# Side-chain replacements in a minibinder against 5-carboxymethyl-2-hydroxymuconate Delta-isomerase

The binder covered a surface of 5-carboxymethyl-2-hydroxymuconate Delta-isomerase formed by helices and their adjoining loops, where acidic side chains lay among leucine, proline and tyrosine. It was an 87-residue minibinder that met this surface with two helices.

Target sequence: MPHFTIEYSANLDDKLDIAEVVELVRSTAIETGIFPVGGVRVRAIRCEHYAIADGRPGFAFMAMLLRLGEGRDLAARKRAGDHIFAQLSHYLDPLFGDEGFALSFDMVVNDNETSWKRNSIHDLLIAEARHG

Starting binder: GLLEQLQEAERAMKRLKREFQKVLRRRRRRYKRMERLAAEGSEAAAEEIAELEEEDEEDKKEAKAIYKERSGHFFLARQLTMEIAAQ

This is the structural model for those sequences.
Amino acid sequence: MPHFTIEYSANLDDKLDIAEVVELVRSTAIETGIFPVGGVRVRAIRCEHYAIADGRPGFAFMAMLLRLGEGRDLAARKRAGDHIFAQLSHYLDPLFGDEGFALSFDMVVNDNETSWKRNSIHDLLIAEARHG
Amino acid sequence: GLLEQLQEAERAMKRLKREFQKVLRRRRRRYKRMERLAAEGSEAAAEEIAELEEEDEEDKKEAKAIYKERSGHFFLARQLTMEIAAQ
């Protein structure tokens, strides 16, 4: 059920391969060990219209939000978040500097009582591991 | 002419983006290797990490230089576009 949403300023299209960022987040989320693999989903949303700080057109941003269900304590969530953020920060490191770039990552825990799910991916992955 | 110069700047930007991505991928692979070595925790692994950190710093400098060069072509292309429109 972990949903990673990456909102980014449109001016990053000419600077980065956003698909590589999406893949980095997907693989890194799995490395943390606290998310079921079949539940991990990562998407990037291009922000065509944006304004940052003093309005300077060269500034850019990337903001990631993770929505996940209940059941993981704060320490587990912080360890996972630290790992994901370190990997993402290192990858994006050359963007920080004179042109201005802001990266953020936050988690929101969903209320399980108002969450509905149906997912056949889990069963497919289990079946492949037994026969593969 | 102006149009040819604009096209050259645009081609340079595309090439520099590809080069930038190659450096980022190389840095990513190195980072993953350094993590594996850190998990080993041996003195030999620590020595290899120090060497990889030096390589990573050089790649970071290269990536920043490519990023800056691309920005230069971007601003040149904008200037040329305005000059062409003024004709």

All structures and outcomes were computer predictions, reflecting a model's assessment of the interface rather than any measurement. Each round altered the binder and compared it with the reference, the best design up to that point. Replacements were carried forward only where stated.

## Round 1: glutamine in place of Glu35

Glu35, on the binder's first helix, hydrogen-bonded to target Gln87 and lay near the like charge of target Glu31. With glutamine there, the design ranked about the same. The bond to Gln87 survived and the charge conflict disappeared, but binder Arg28 lost its own bond to Gln87.

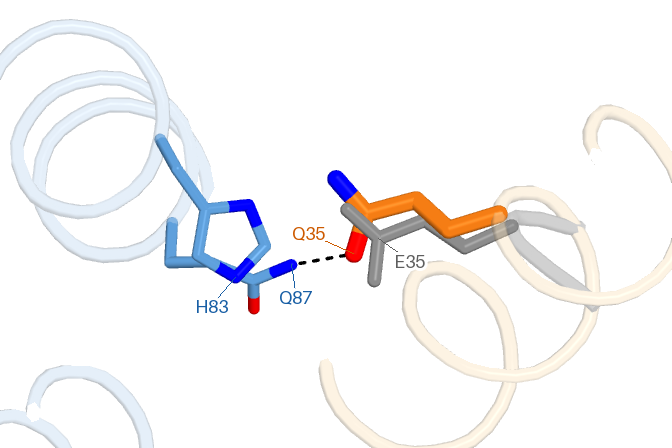
Glutamine in place of Glu35 beside target His83 and Gln87, with the old side chain gray, the new one orange and target residues blue. Each close-up shows one of several predicted models, with close polar atoms joined by dashes; a bond that most other predictions lack is treated as absent in the text.

## Round 2: arginine in place of Lys17, tyrosine in place of Glu35

Lys17, also on the first helix, lay against target Asp14, Lys15 and Leu16 and bonded to the backbone of Asp13; Glu35 bonded to target Gln87. By the model, the double variant was far less likely to bind. It could not be placed reliably on the target, and neither replacement could be blamed individually.

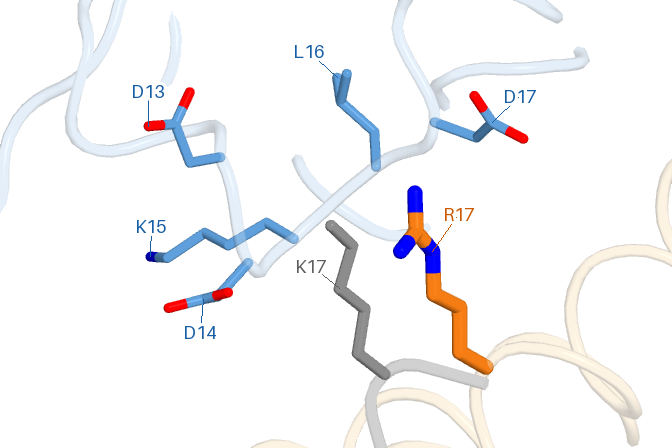
Arginine in place of Lys17, with target Asp13 through Asp17.

## Round 3: lysine in place of Arg70

From the second helix, Arg70 made a salt bridge and a backbone hydrogen bond with target Asp14. Lysine left predicted binding essentially unchanged. It rested against target Lys15 and bonded to its backbone instead, suggesting that the salt bridge was dispensable.

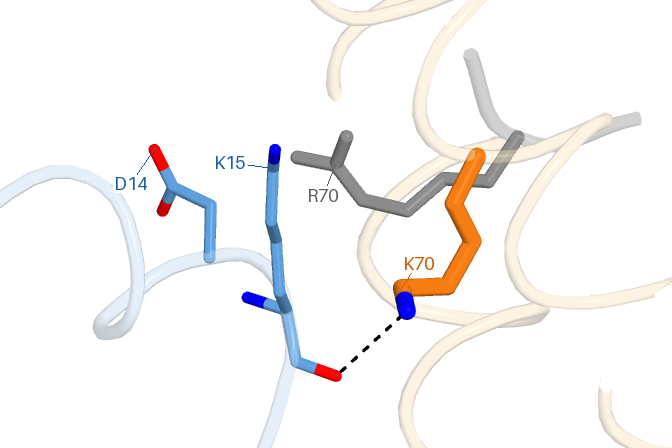
Lysine in place of Arg70, with target Asp14 and Lys15.

## Round 4: threonine in place of Glu35

The glutamate, bonded to target Gln87 near the acidic Glu31, was exchanged for a shorter, neutral residue. The result was a better predicted binder and became the reference. Threonine kept the bond to Gln87 without the repulsion. Glutamine had done likewise to no benefit, so threonine's compact shape may have mattered, although the contacts did not distinguish them.

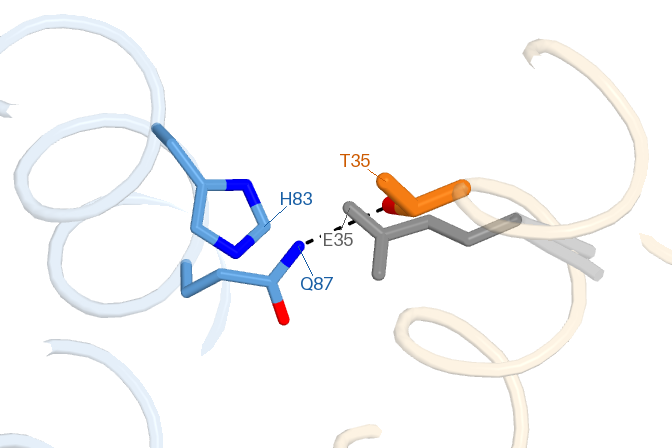
Threonine in place of Glu35, with target His83 and Gln87.

## Round 5: tyrosine in place of Gln21, leucine in place of Arg28

Both positions lay on the first helix. Gln21 touched target Leu16 and bonded to Tyr91 and the Asp17 backbone, while Arg28 lay along target Leu24 and Tyr91 and bonded to Ser27. The variant was expected to be a much weaker binder. No dependable arrangement emerged; lost hydrogen bonds or crowding by the tyrosine could have been responsible.

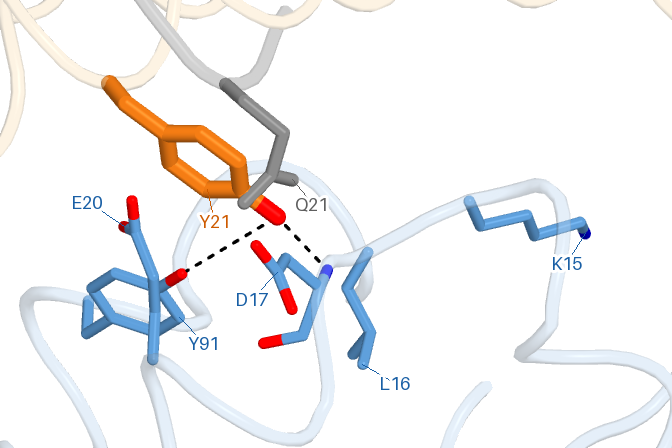
Tyrosine in place of Gln21, with target Lys15, Leu16, Asp17, Glu20 and Tyr91.

## Round 6: phenylalanine in place of Tyr31

Tyr31, on the first helix, rested against target Gln87 and His90. Removing its hydroxyl made little difference to the ranking. Phenylalanine kept both contacts and reached target Ala86, implying that the ring supplied what this position contributed.

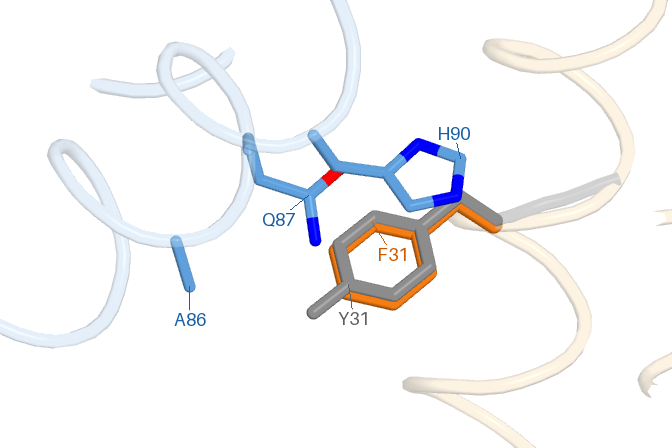
Phenylalanine in place of Tyr31, with target Ala86, Gln87 and His90.

## Round 7: histidine in place of Lys60

Lys60, on the second helix, formed a salt bridge with target Asp93. The histidine variant was about as likely to bind, by the model. Histidine hydrogen-bonded to Asp93 and binder Arg25 gained a salt bridge with target Asp17, which together may have offset the loss.

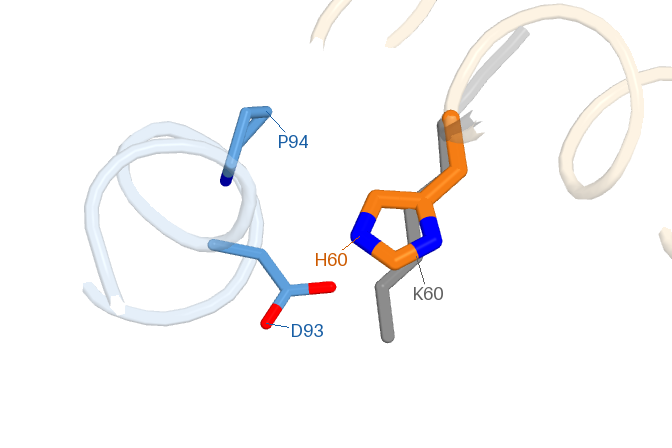
Histidine in place of Lys60, with target Asp93 and Pro94.

## Round 8: aspartate in place of Ala63

The methyl group of Ala63, on the second helix, sat against target Pro94. Aspartate was predicted to destabilize the complex severely. The model found no convincing placement, plausibly because a carboxylate would be shielded from water against the nonpolar proline, near the negative charge of target Asp93.

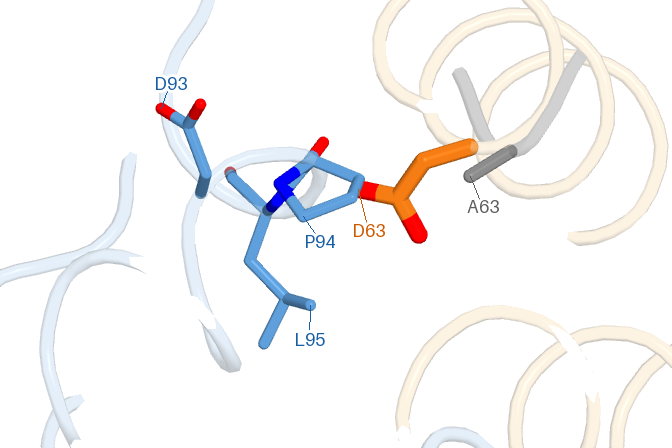
Aspartate in place of Ala63, laid onto the earlier design's pose, with target Asp93, Pro94 and Leu95.

## Round 9: glycine in place of Arg27, glutamine in place of Arg70

Arg27, on the first helix, hydrogen-bonded to target His90 and formed a salt bridge with Asp93. Arg70 touched target Asp14 and Lys15 and bonded to the Asp14 backbone. This design was expected to be a stronger binder and became the reference.

Glycine only grazed His90, while glutamine lay against Lys15 and bonded to its backbone. New contacts joined binder Met13, Phe20 and Phe74 to target Asp14, Leu16 and Asn11, respectively, although some hydrogen bonds elsewhere were lost. The helices may have settled more closely, but neither replacement was tested alone.

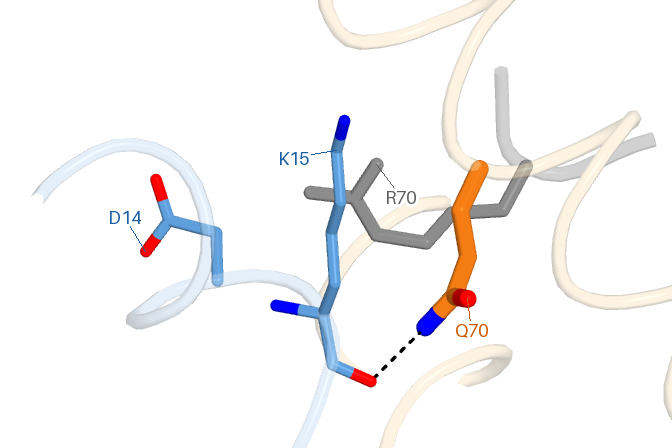
Glutamine in place of Arg70, with target Asp14 and Lys15.

## Round 10: asparagine in place of Lys64, glutamate in place of Phe74

On the second helix, Lys64 lay against target Pro94, and Phe74 against target Asn11 and Lys15. The pair of replacements gave a far poorer predicted binder. Asparagine scarcely reached target Gly97, and glutamate brought a like charge near target Asp14. Lost packing, repulsion or both could account for the decline.

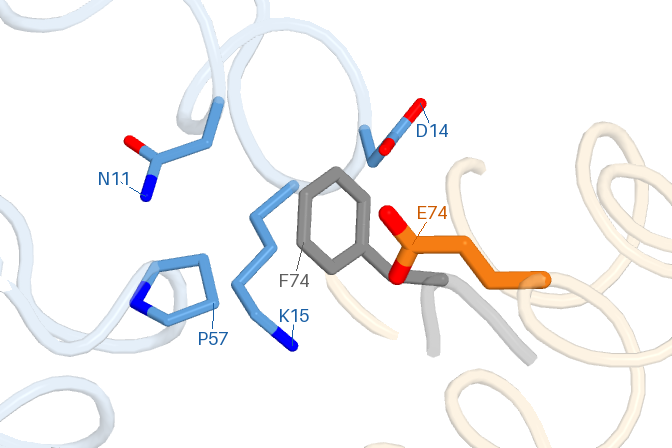
Glutamate in place of Phe74, with target Asn11, Asp14, Lys15 and Pro57.

## Round 11: tryptophan in place of Leu24

Binder Leu24, on the first helix, nestled against target Tyr91 and Pro94. With tryptophan, the design ranked far worse. The binder adopted a different pose, with the indole against target Lys15, Leu95 and Glu99, suggesting that the original site could not accommodate so large a ring.

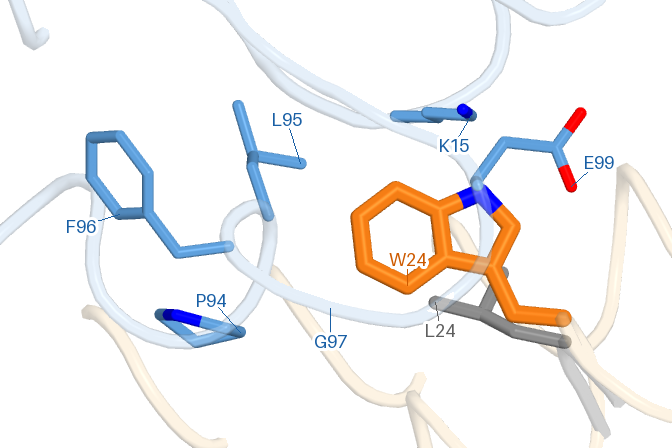
Tryptophan in place of Leu24, with the old binder laid onto the new pose, near target Lys15, Pro94, Leu95 and Glu99.

## Round 12: phenylalanine in place of Tyr31

This replacement was repeated in the newer reference, where Tyr31 still touched target Gln87 and His90. Predicted binding again held level. The ring retained those neighbours and added target Ala86, so the hydroxyl appeared unnecessary in either background.

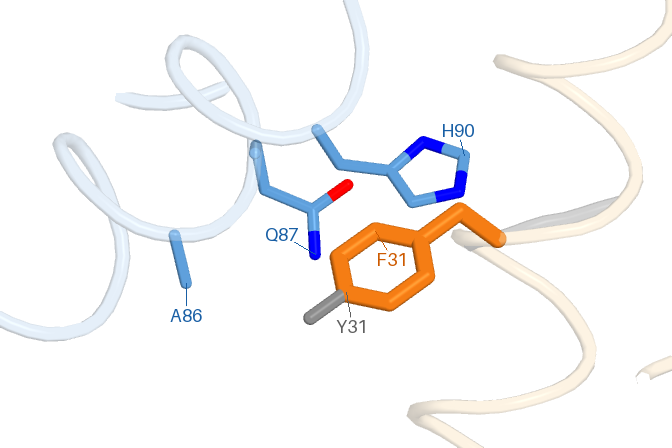
Phenylalanine in place of Tyr31, with target Ala86, Gln87 and His90.

## Round 13: histidine in place of Arg25

Arg25, on the first helix, formed a salt bridge with target Glu20. Histidine was predicted neither to stabilize nor to destabilize the complex appreciably. It merely brushed target Glu20 and Tyr91, while binder Lys32 gained a bond to target Thr28, perhaps in compensation.

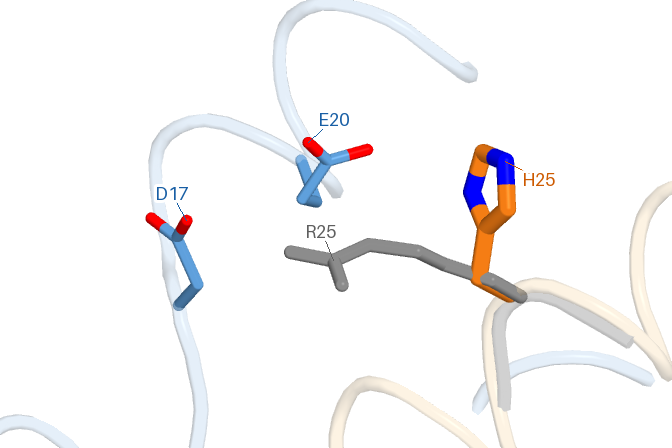
Histidine in place of Arg25, with target Asp17 and Glu20.

## Round 14: phenylalanine in place of Gln70

Binder Gln70 rested against target Lys15 and bonded to its backbone. Phenylalanine made the design much less likely to bind, by the model. The ring lay against target Asp14, and binder Met13 and Phe20 lost their contacts with target Asp14 and Leu16. Arginine, lysine and glutamine had all bonded to the target backbone here, so a flexible hydrogen-bond donor was probably needed.

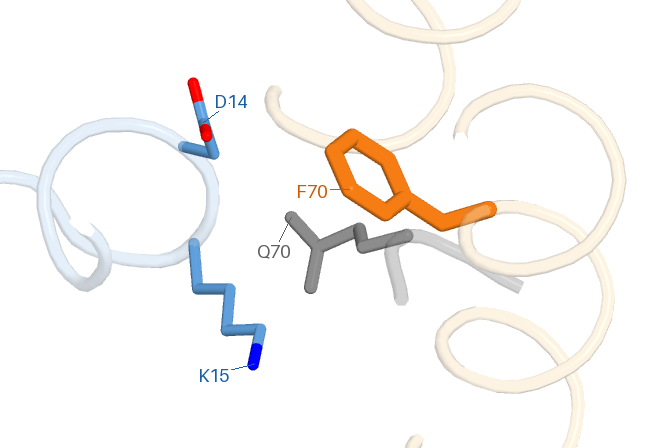
Phenylalanine in place of Gln70, with target Asp14 and Lys15.

## Round 15: arginine in place of Lys32

Lys32, on the first helix, paired with target Glu31. The arginine variant was a comparable predicted binder. It preserved the salt bridge, which apparently accepted either basic side chain.

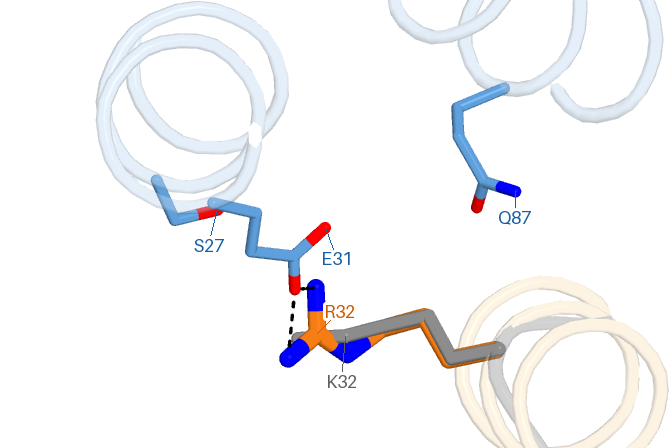
Arginine in place of Lys32, with target Ser27, Glu31 and Gln87.

## Round 16: lysine in place of Glu69

Glu69, on the second helix, had no persistent contact with the target. Reversing its charge left the ranking much as it was. Lysine likewise stayed clear of the interface, which probably explained the indifference.

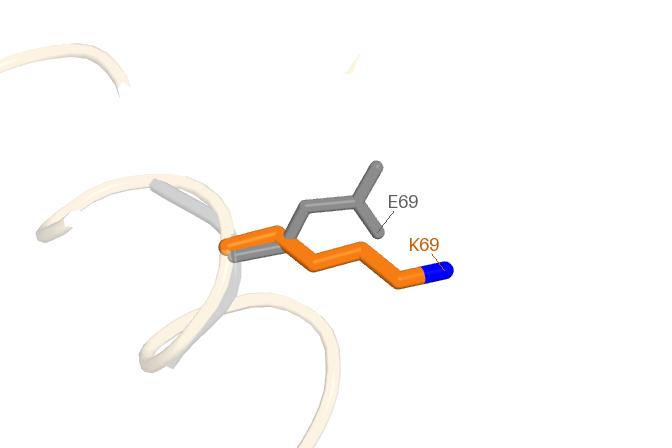
Lysine in place of Glu69, with no target residue close enough to be drawn.

## The final design and the preferences of the target

The best design came from round 9 and carried glycine in place of Arg27, threonine in place of Glu35 and glutamine in place of Arg70. It ranked far better than the starting binder, and its interface was predicted with confidence.

Final binder: GLLEQLQEAERAMKRLKREFQKVLRRGRRRYKRMTRLAAEGSEAAAEEIAELEEEDEEDKKEAKAIYKEQSGHFFLARQLTMEIAAQ

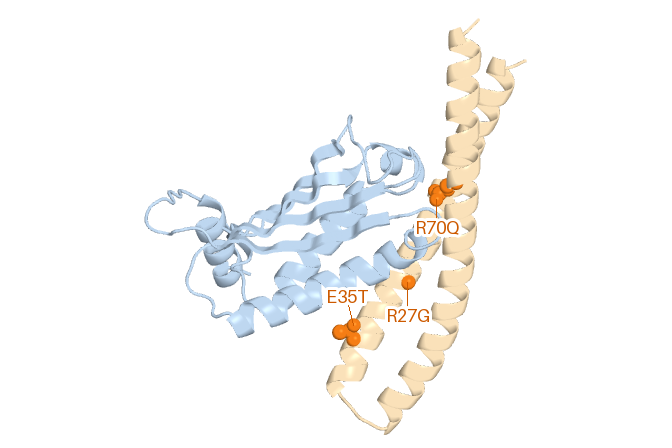
The whole final complex, with the target pale blue, the binder pale orange and side chains differing from the start as orange spheres.

The predictions favored closely fitted nonpolar residues around target Tyr91, Pro94 and Leu95. Binder Phe20, Leu24 and Ala63 covered this patch, and both added bulk at 24 and negative charge at 63 were strongly disfavored. Against target Gln87 and His90, they accepted tyrosine or phenylalanine at binder position 31 and favored a small, neutral, polar residue at 35.

Along target Asp13 to Asp17, the favored design bonded to the backbone through binder Lys17, Gln21 and Gln70; position 70 suited a flexible donor rather than phenylalanine. Lys17, Gln21, Arg28, Lys64 and Phe74 of the binder appeared worth retaining, although each was changed only as part of a pair. Individual salt bridges from binder positions 25, 27, 60 and 70 seemed expendable. Overall, the predictions favored snug packing and backbone hydrogen bonds, while avoiding oversized rings in close quarters and carboxylates near the target's acidic residues.